Nanobody design against an ASCH domain-containing protein

The target is an ASCH domain-containing protein from Comamonadaceae.

Target sequence: MKALSVRQPWAWLIVNGYKPVENRTWETLYRGPVLMHASKTMTAADFEACQIFLASDPLTRHLVDVLPQPLYLPRGGIVGRADVVACQRAHESPFFVGPFGHVLANARPLPFTPLTGRLGYFNASGVWS

Starting nanobody, numbered sequentially rather than by an antibody scheme: EVQLVESGGGLVQPGGSLRLSCAASGFNFENSEMSWVRQAPGKGLEWVATITQSTDKKDYVDSVKGRFTISRDNAKKSLYLQMNSLRAEDTAVYYCAKIDFGDDPSASRGQGTLVTVSS

Computed backbone of the complex, before any changes:
């Protein structure tokens, strides 16, 4: 199954259904199931940047209070799954920045499974769900 | 802290021109890909243009190709959008956005500047 690496807390927002689009500088033709991999690295500044982003828009501001504290955000492994359903240059979500939005549906958390991440959509051999 | 402040919006007639500016601070501007995105009234966000870090590689949505030019000044930590031959459909709030290069995207967006193209 393909996996995609996303930095926390953005990965948490995806798998819990808040963030329906992932921003990338590259287009994808991939459609189908994807495991959401939380990147190994998340600094205090990364976490704060997400809080600032959420606070800056009325549609996302309430999510600042929903984010788990950094200690409770798993990193360096699989944290959930979704389906890649489109790749677009526009999206209604306040989480869209572009230039390409990889549109996600049916997001759900999964039990944490340690895994080394790789660039792009990568094969997560031996990881099921 | 990351700050992006857009300016240069206003009211302009069809066929006119505007130059948008974005002042950036709180991050390594010269190592960031920068974009313009826009939101027309009652619509979602649409990507407009992207410029790479220290190269002059640029990409545009088809509807603005040949009319808009994205540029940057790394010494001034500034991003620009020259908009020529403006049309009513270009009416939108325009946002400056920072995208981290790599597999771990981080997004930042300014408050926006309103461009109204009207007869």
């Amino acid at each position: 199954m393909k996996a995609l690496s996303v930095r926390q807390p953005w990965a948490w927002l995806i798998v819990n259904g808040y963030k329906p689009v992932e921003n990338r500088t590259w287009e994808t033709l991939y459609r189908g199931p994807v495991l959401m991999h939380a990147s190994k690295t998340m600094t205090a500044a990364d976490f704060e940047a997400c809080q600032i982003f959420l606070a800056s828009d009325p549609l996302t501001r309430h999510l600042v209070d929903v984010l788990p504290q950094p200690l409770y955000l798993p990193r360096g492994g699989i944290v959930g799954r979704a389906d890649v359903v489109a790749c677009q240059r526009a999206h209604e979500s306040p989480f869209f920045v572009g230039p390409f939005g990889h549109v996600l549906a049916n997001a759900r958390p999964l039990p944490f499974t340690p895994l080394t991440g790789r660039l792009g959509y990568f094969n997560a051999s031996g990881v099921w769900s | 802290e990351v700050q992006l402040v857009e300016s240069g919006g206003g009211l302009v007639q069809p066929g006119g021109s505007l130059r948008l500016s974005c002042a950036a601070s709180g991050f390594n501007f010269e190592n960031s890909e920068m974009s313009w995105v826009r939101q027309a009234p009652g619509k979602g966000l649409e990507w407009v243009a992207t410029i790479t870090q220290s190269t002059d590689k640029k990409d545009y949505v088809d509807s603005v190709k040949g009319r808009f030019t994205i540029s940057r000044d790394n010494a001034k930590k500034s991003l620009y959008l020259q908009m020529n031959s403006l049309r009513a459909e270009d009416t939108a709030v325009y946002y400056c956005a920072k995208i981290d290069f790599g597999d771990d995207p981080s997004a930042s967006r300014g408050q926006g500047t309103l461009v109204t193209v009207s007869s």

All structures and outcomes here are computed predictions, and none has been checked by experiment.

Step 1 evaluates p.Pro105Ile with p.Ala107Met in the binder's CDR3. This variant is predicted to bind more weakly than the starting design, which is kept. Originally, Pro105 rests against target Asn23 and Arg24, and Ala107 against target Phe53 and Val97. The variant cannot be placed reliably on the target, so crowding by the larger side chains is only a possible explanation.

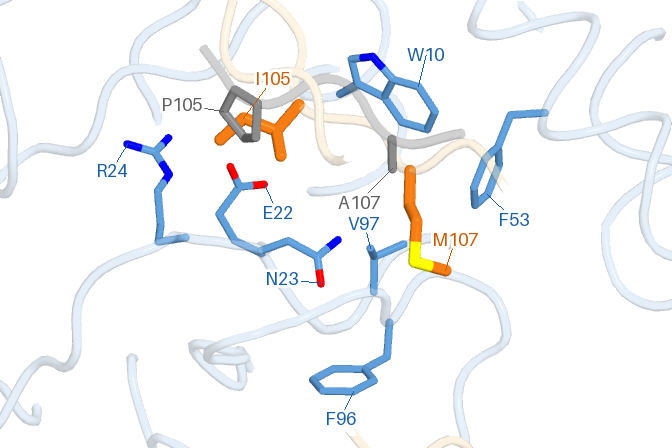
Mutations p.Pro105Ile and p.Ala107Met overlaid on the earlier pose, with old side chains gray, new ones orange and target residues, including Asn23, Phe53 and Val97, blue. Here and below, any dashes link polar atoms that lie close in one sampled model; a bond that most other predictions lack is treated as absent in the text.

In step 2, p.Asp103Ser with p.Ala107Met is expected to weaken binding, and the starting design stays. Asp103, also in CDR3, has a backbone hydrogen bond to target Arg24 and touches target Leu119. Again, no dependable pose emerges for the variant. Met107 is the common suspect in these two steps, but it is not tested alone.

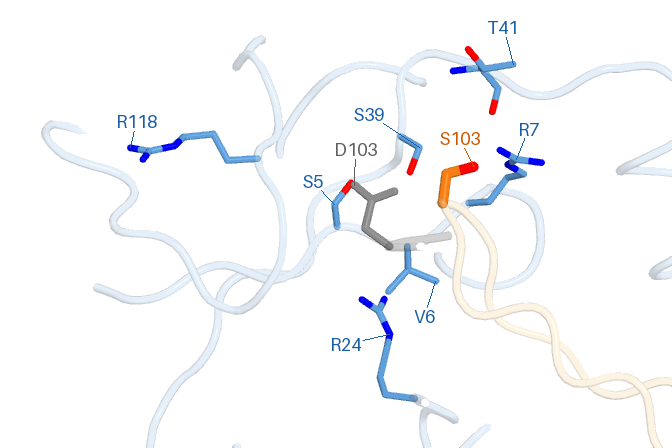
Mutation p.Asp103Ser overlaid on the earlier pose, near target Arg7, Arg24 and Ser39.

In silico, step 3's p.Gly102Tyr should lower affinity for the target, so it is dropped. Gly102 in CDR3 has no stable target contact, and the variant's placement is uncertain. The contacts do not explain the loss.

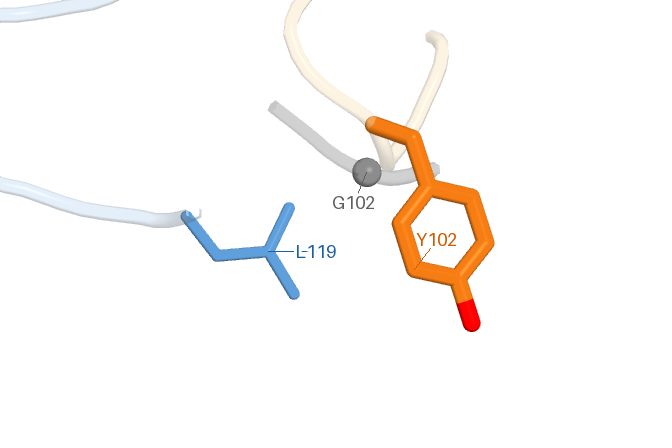
Mutation p.Gly102Tyr, with target Leu119.

In step 4, predicted binding strength for the p.Gly102Tyr and p.Asp103Gly variant seems higher than for the starting design, making it the best design so far. The backbone hydrogen bond to target Arg24 passes from Asp103 to Tyr102, while Gly103 only grazes target Asn23 and Arg24. Binder Pro105 gains contact with target Trp10, Phe53 and Val97, as Ala107 leaves target Phe53. Only Gly103 separates this variant from step 3, which suggests that its flexibility lets the loop settle more favorably.

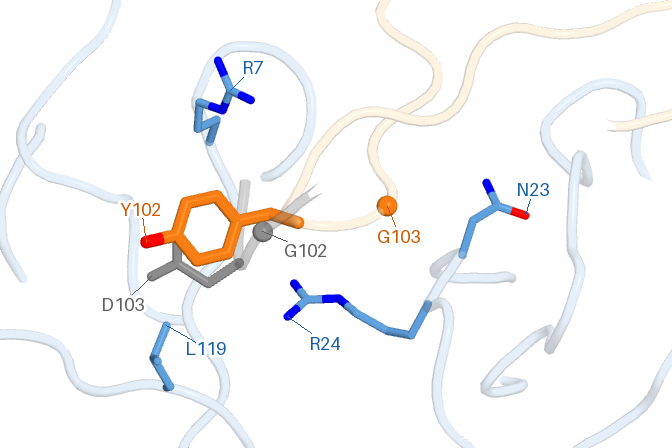
Mutations p.Asp103Gly and p.Gly102Tyr near target Asn23 and Arg24, with the old binder overlaid on the new pose.

Step 5 evaluates p.Ile99Leu with p.Asp104Gly, both in CDR3. This binder is modelled as binding more weakly than the best design so far and is set aside. Leu99 meets target Val97 and Pro99, whereas Ile99 makes only glancing contacts. However, Gly104 gives up the aspartate's salt bridge to target Arg7, and binder positions 104 and 105 both lose contact with target Trp10. These losses may outweigh the added hydrophobic contact, though the two mutations cannot be separated here.

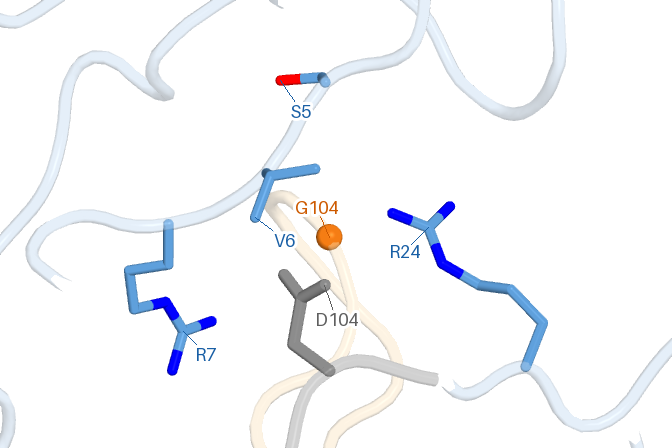
Mutation p.Asp104Gly near target Ser5 and Arg7, with the old binder overlaid on the new pose.

Step 6's CDR3 pair, p.Asp100Tyr and p.Ser106Trp, is expected to weaken binding and is not kept. Tyr100 lies against target Arg7 but cannot form the salt bridge Asp100 makes. Ser106 hardly reaches the target, while Trp106 covers target Asn23, Phe53 and Val97. The binder shifts, pulling framework Val37 off target Val97 and framework Leu45 off target His91 and Pro94. The new aromatic contacts seem to come at the framework's expense.

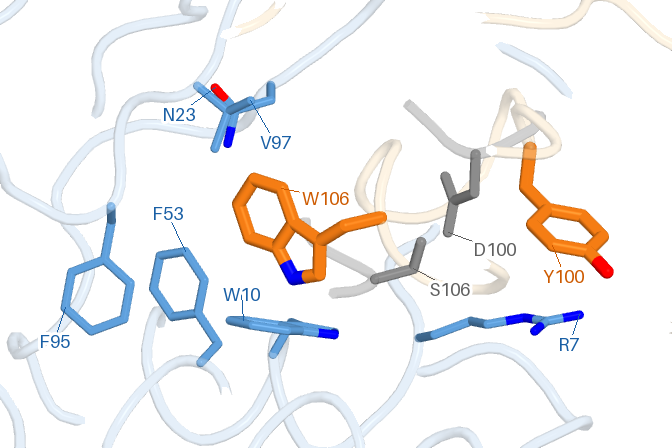
Mutations p.Ser106Trp and p.Asp100Tyr, with target Arg7, Asn23, Phe53 and Val97.

In silico, step 7's p.Tyr102Gly with p.Pro105Thr should raise affinity, and both mutations carry forward. Position 102 returns to glycine, and the backbone hydrogen bond to target Arg24 now comes from Gly103. Thr105 exchanges the proline's hydrophobic partners for target Val6 and Glu22, and Glu33 in CDR1 reaches target Thr25. A less constrained loop may be the reason. Neither mutation is isolated, but the tyrosine is evidently dispensable.

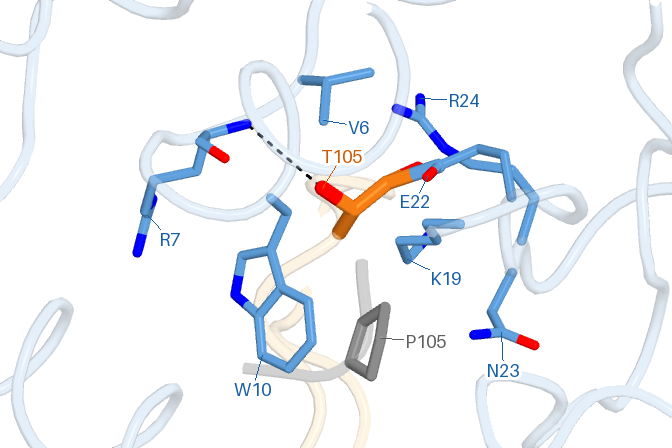
Mutation p.Pro105Thr near target Val6, Trp10 and Glu22, with the old binder overlaid on the new pose.

In step 8, computed binding strength for the p.Ser35Asp and p.Gly103Ala variant seems far lower than for the best design so far, which stays. Ser35 in CDR1 sits at the edge of target Pro99, and the Gly103 backbone bonds to target Arg24. The variant has no reliable pose. A charge beside a nonpolar patch could be costly, as could restricting the loop's backbone, but both are inferences.

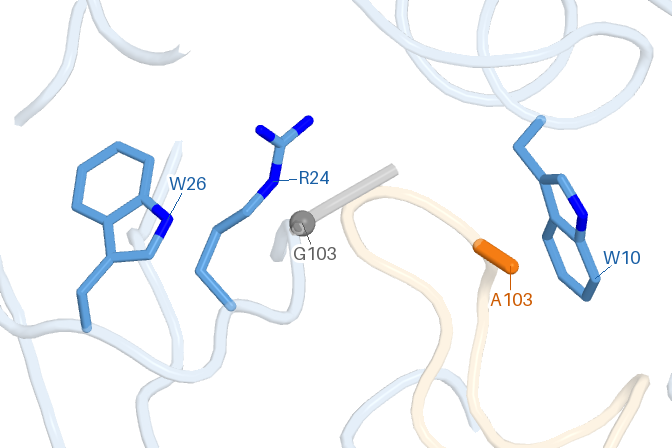
Mutation p.Gly103Ala overlaid on the earlier pose, near target Trp10, Arg24 and Trp26.

Step 9 evaluates p.Ser35Thr in CDR1 with p.Ser108Thr in CDR3. This binder is predicted to bind more weakly than the best design so far and is discarded. Each mutation adds a methyl group, yet contact stays faint: Thr35 brushes target Val97 as well as Pro99, and position 108 still skims target Ala49 and Phe53. Such similar contacts leave the result unexplained.

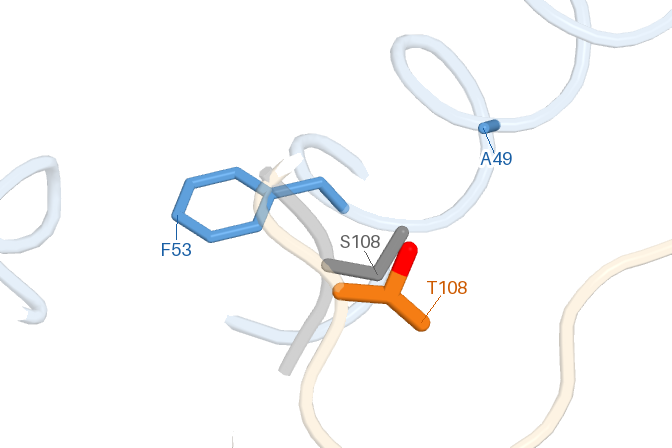
Mutation p.Ser108Thr, with target Ala49 and Phe53.

In step 10, p.Gly103Asp with p.Asp104Trp is expected to weaken binding greatly, so neither is adopted. Beforehand, the Gly103 backbone bonds to target Arg24 and Asp104 forms a salt bridge with target Arg7. Afterwards, no trustworthy pose is found. Undoing step 4's glycine while placing a bulky ring next to it plausibly spoils the loop's fit.

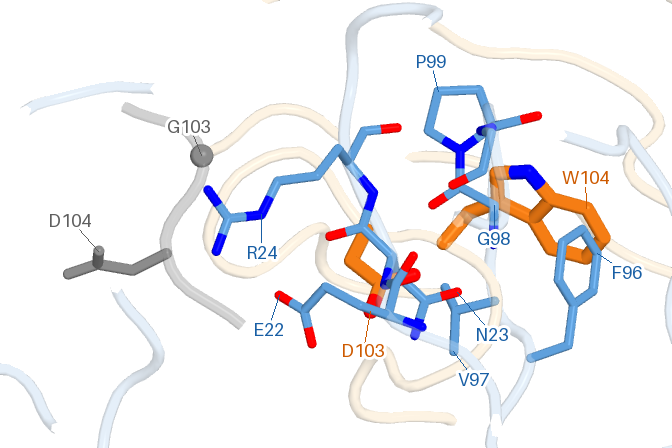
Mutations p.Asp104Trp and p.Gly103Asp overlaid on the earlier pose, with target Glu22, Arg24 and Val97.

In silico, step 11's p.Asp104Gly with p.Thr105Ile should lower affinity sharply, and the step 7 design remains. The salt bridge to target Arg7 disappears, Ile105 touches target Asn23 instead of Val6 and Glu22, and binder Glu33 loses target Thr25. A larger, nonpolar side chain may suit this mostly polar stretch poorly, although the pair does not establish that.

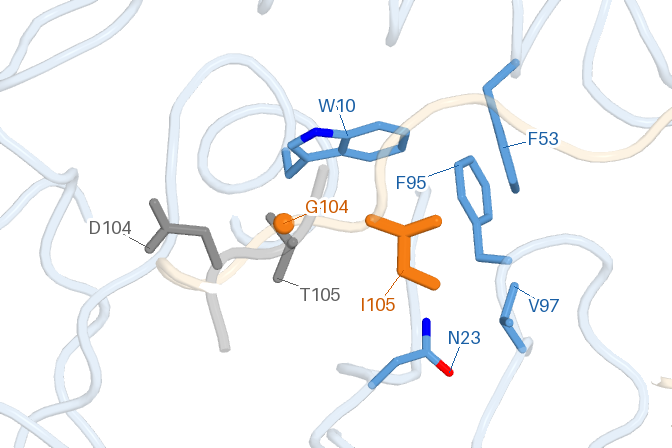
Mutations p.Thr105Ile and p.Asp104Gly near target Trp10, Asn23 and Phe53, with the old binder overlaid on the new pose.

In step 12, modelled binding strength for the p.Thr105Gly variant seems higher than for the best design so far, which it replaces. Gly105 gives up the threonine's packing and only skims target Trp10 and Glu22 through Arg24. In return, binder Asp104 gains a hydrogen bond from its backbone to that of target Arg7, and binder Ala107 settles on target Val97. Removing this side chain probably lets its neighbors fit more closely.

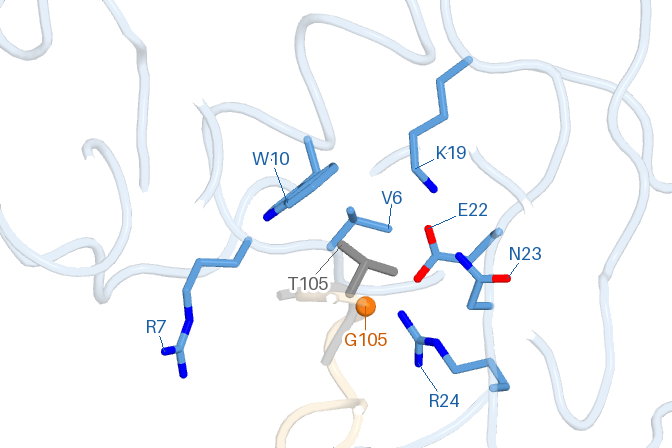
Mutation p.Thr105Gly, with target Val6, Arg7, Trp10 and Glu22.

Step 13 evaluates p.Asp104Gly alone. This binder is predicted to bind about as strongly as the best design so far, and Asp104 is retained. Glycine loses the salt bridge to target Arg7, the hydrogen bond to target Ser39 and the packing against target Val6 and Arg7, but keeps the backbone bond. With Gly105 present, that bond may matter more than the side chain. This also cautions against blaming the lost salt bridge alone in steps 5 and 11.

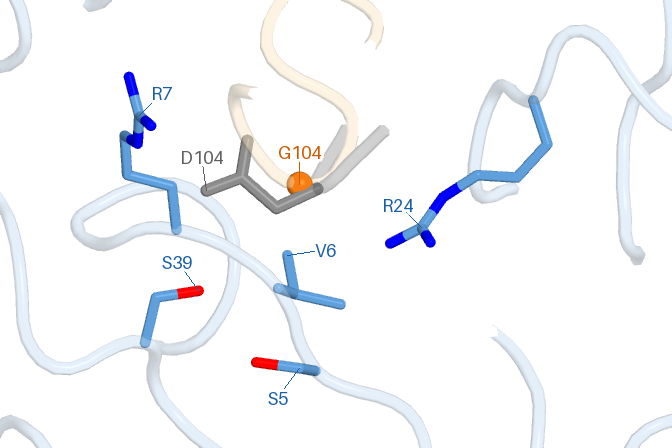
Mutation p.Asp104Gly, with target Val6, Arg7 and Ser39.

Step 14's CDR3 pair, p.Ala97Gly and p.Gly105Ser, is expected to weaken binding by a wide margin and is dropped. Unlike glycine, Ser105 hydrogen bonds to target Glu22 and the backbone of target Asn23, and leans on target Arg24. Yet binder Asp104 loses its backbone bond to target Arg7, and trimming binder Ala97 removes most of its contact with target Val97. Either loss could be responsible, and the new hydrogen bonds apparently do not compensate.

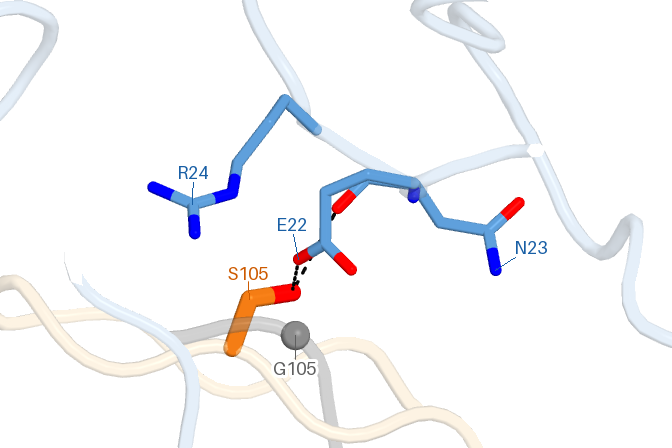
Mutation p.Gly105Ser, with target Glu22, Asn23 and Arg24.

In silico, step 15's p.Ile99Tyr with p.Asp104Phe should lower affinity, so the step 12 design stays. Where Ile99 touches only lightly, Tyr99 lies against target Thr25 and Pro99 and hydrogen bonds to the backbone of target Gly98. Phe104 leaves the aspartate's site at target Arg7 and Ser39 for target Phe53 and Val97. The pose is different, perhaps because the rings favor nonpolar surfaces over the loop's earlier polar anchorage.

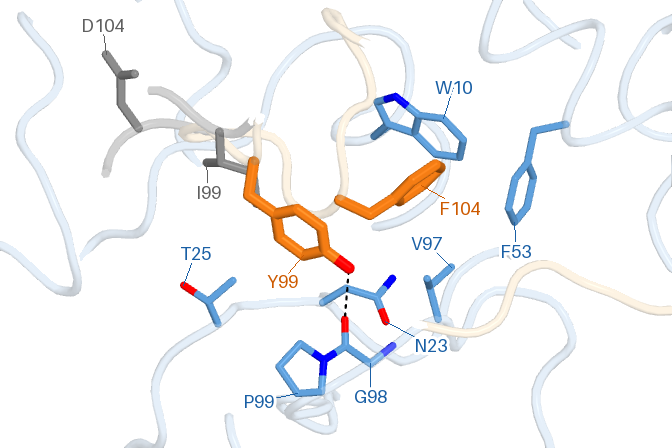
Mutations p.Asp104Phe and p.Ile99Tyr near target Thr25, Phe53 and Val97, with the old binder overlaid on the new pose.

In step 16, predicted binding strength for the p.Thr50Phe variant seems lower than for the best design so far, and the threonine is kept. Thr50 in CDR2 just reaches target Pro99, whereas Phe50 presses against target Thr25 and Pro99. The added contact does not explain the decline, though the ring may be too large for this spot.

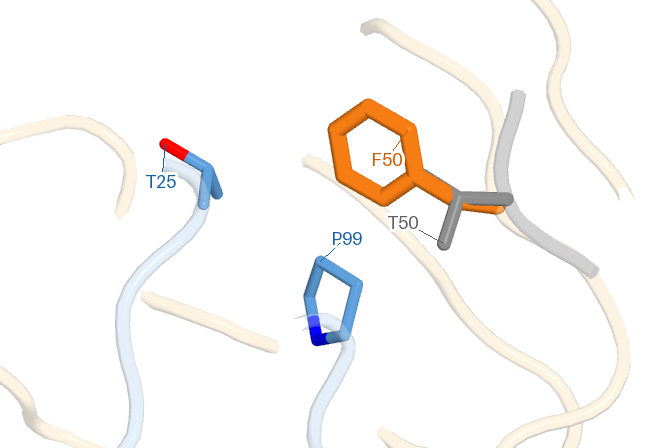
Mutation p.Thr50Phe, with target Thr25 and Pro99.

In step 17, p.Asp100Thr with p.Ser106Gly is expected to improve binding, and both are kept. By this stage, binder Asp100 lies near the similarly charged target Asp46, while neutral Thr100 makes no lasting target contact. Gly106 gives up the serine's hydrogen bond and close contact with target Trp10. Relief of charge repulsion and a more pliable loop are both plausible, and their contributions cannot be separated.

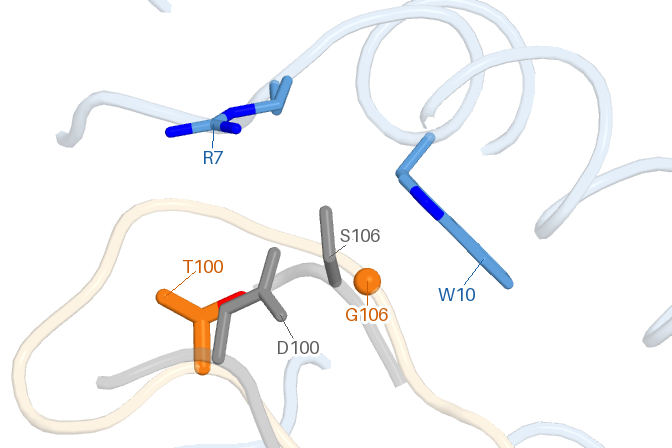
Mutations p.Ser106Gly and p.Asp100Thr, with target Arg7 and Trp10.

The step 17 design is the best overall and is predicted to bind far better than the start. It carries p.Asp100Thr, p.Asp103Gly, p.Pro105Gly and p.Ser106Gly, all in CDR3.

Final sequence: EVQLVESGGGLVQPGGSLRLSCAASGFNFENSEMSWVRQAPGKGLEWVATITQSTDKKDYVDSVKGRFTISRDNAKKSLYLQMNSLRAEDTAVYYCAKITFGGDGGASRGQGTLVTVSS

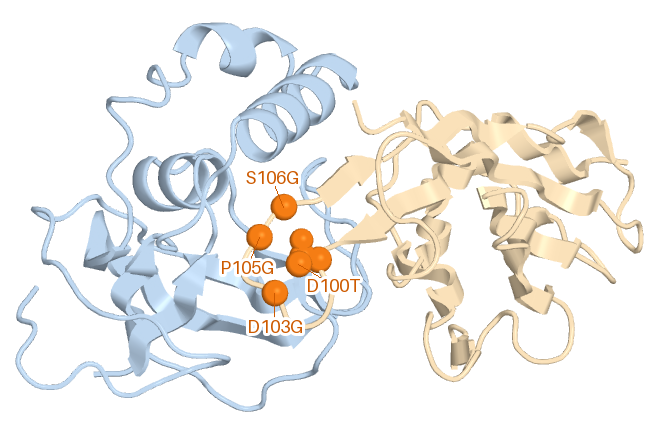
The final complex, with the target pale blue, the binder pale orange and side chains that differ from the start as orange spheres.

Against this target, the predictions favor a binder that combines framework contacts with a flexible CDR3. Binder Leu45 and Trp47 pair their backbones with target His91 and Arg89 and, along with binder Val37, supply hydrophobic side chains for target Pro94, Phe96, Val97 and Pro99. Salt bridges join binder Asp59 to target Arg89 and binder Arg109 to target Asp57. These contacts appear in both the starting and final designs, though no mutation tests them directly.

In CDR3, the predictions favor glycine at 103 and 105, with backbone hydrogen bonds from position 103 to target Arg24 and from 104 to target Arg7. Asp104 complements that arginine, although glycine does about as well once Gly105 is present. Small nonpolar Ala97 and Ala107 cover target Val97, Ile99 lies along target Asn23 through Thr25, and neutral Thr100 with Gly106 is favored as a pair. The predictions argue against bulk at binder position 50 and, from paired mutations only, against large side chains at 104, 106 and 107 or replacing Ser35. They also disfavor extra contacts that come with a displaced framework or the loss of the backbone bond to target Arg7.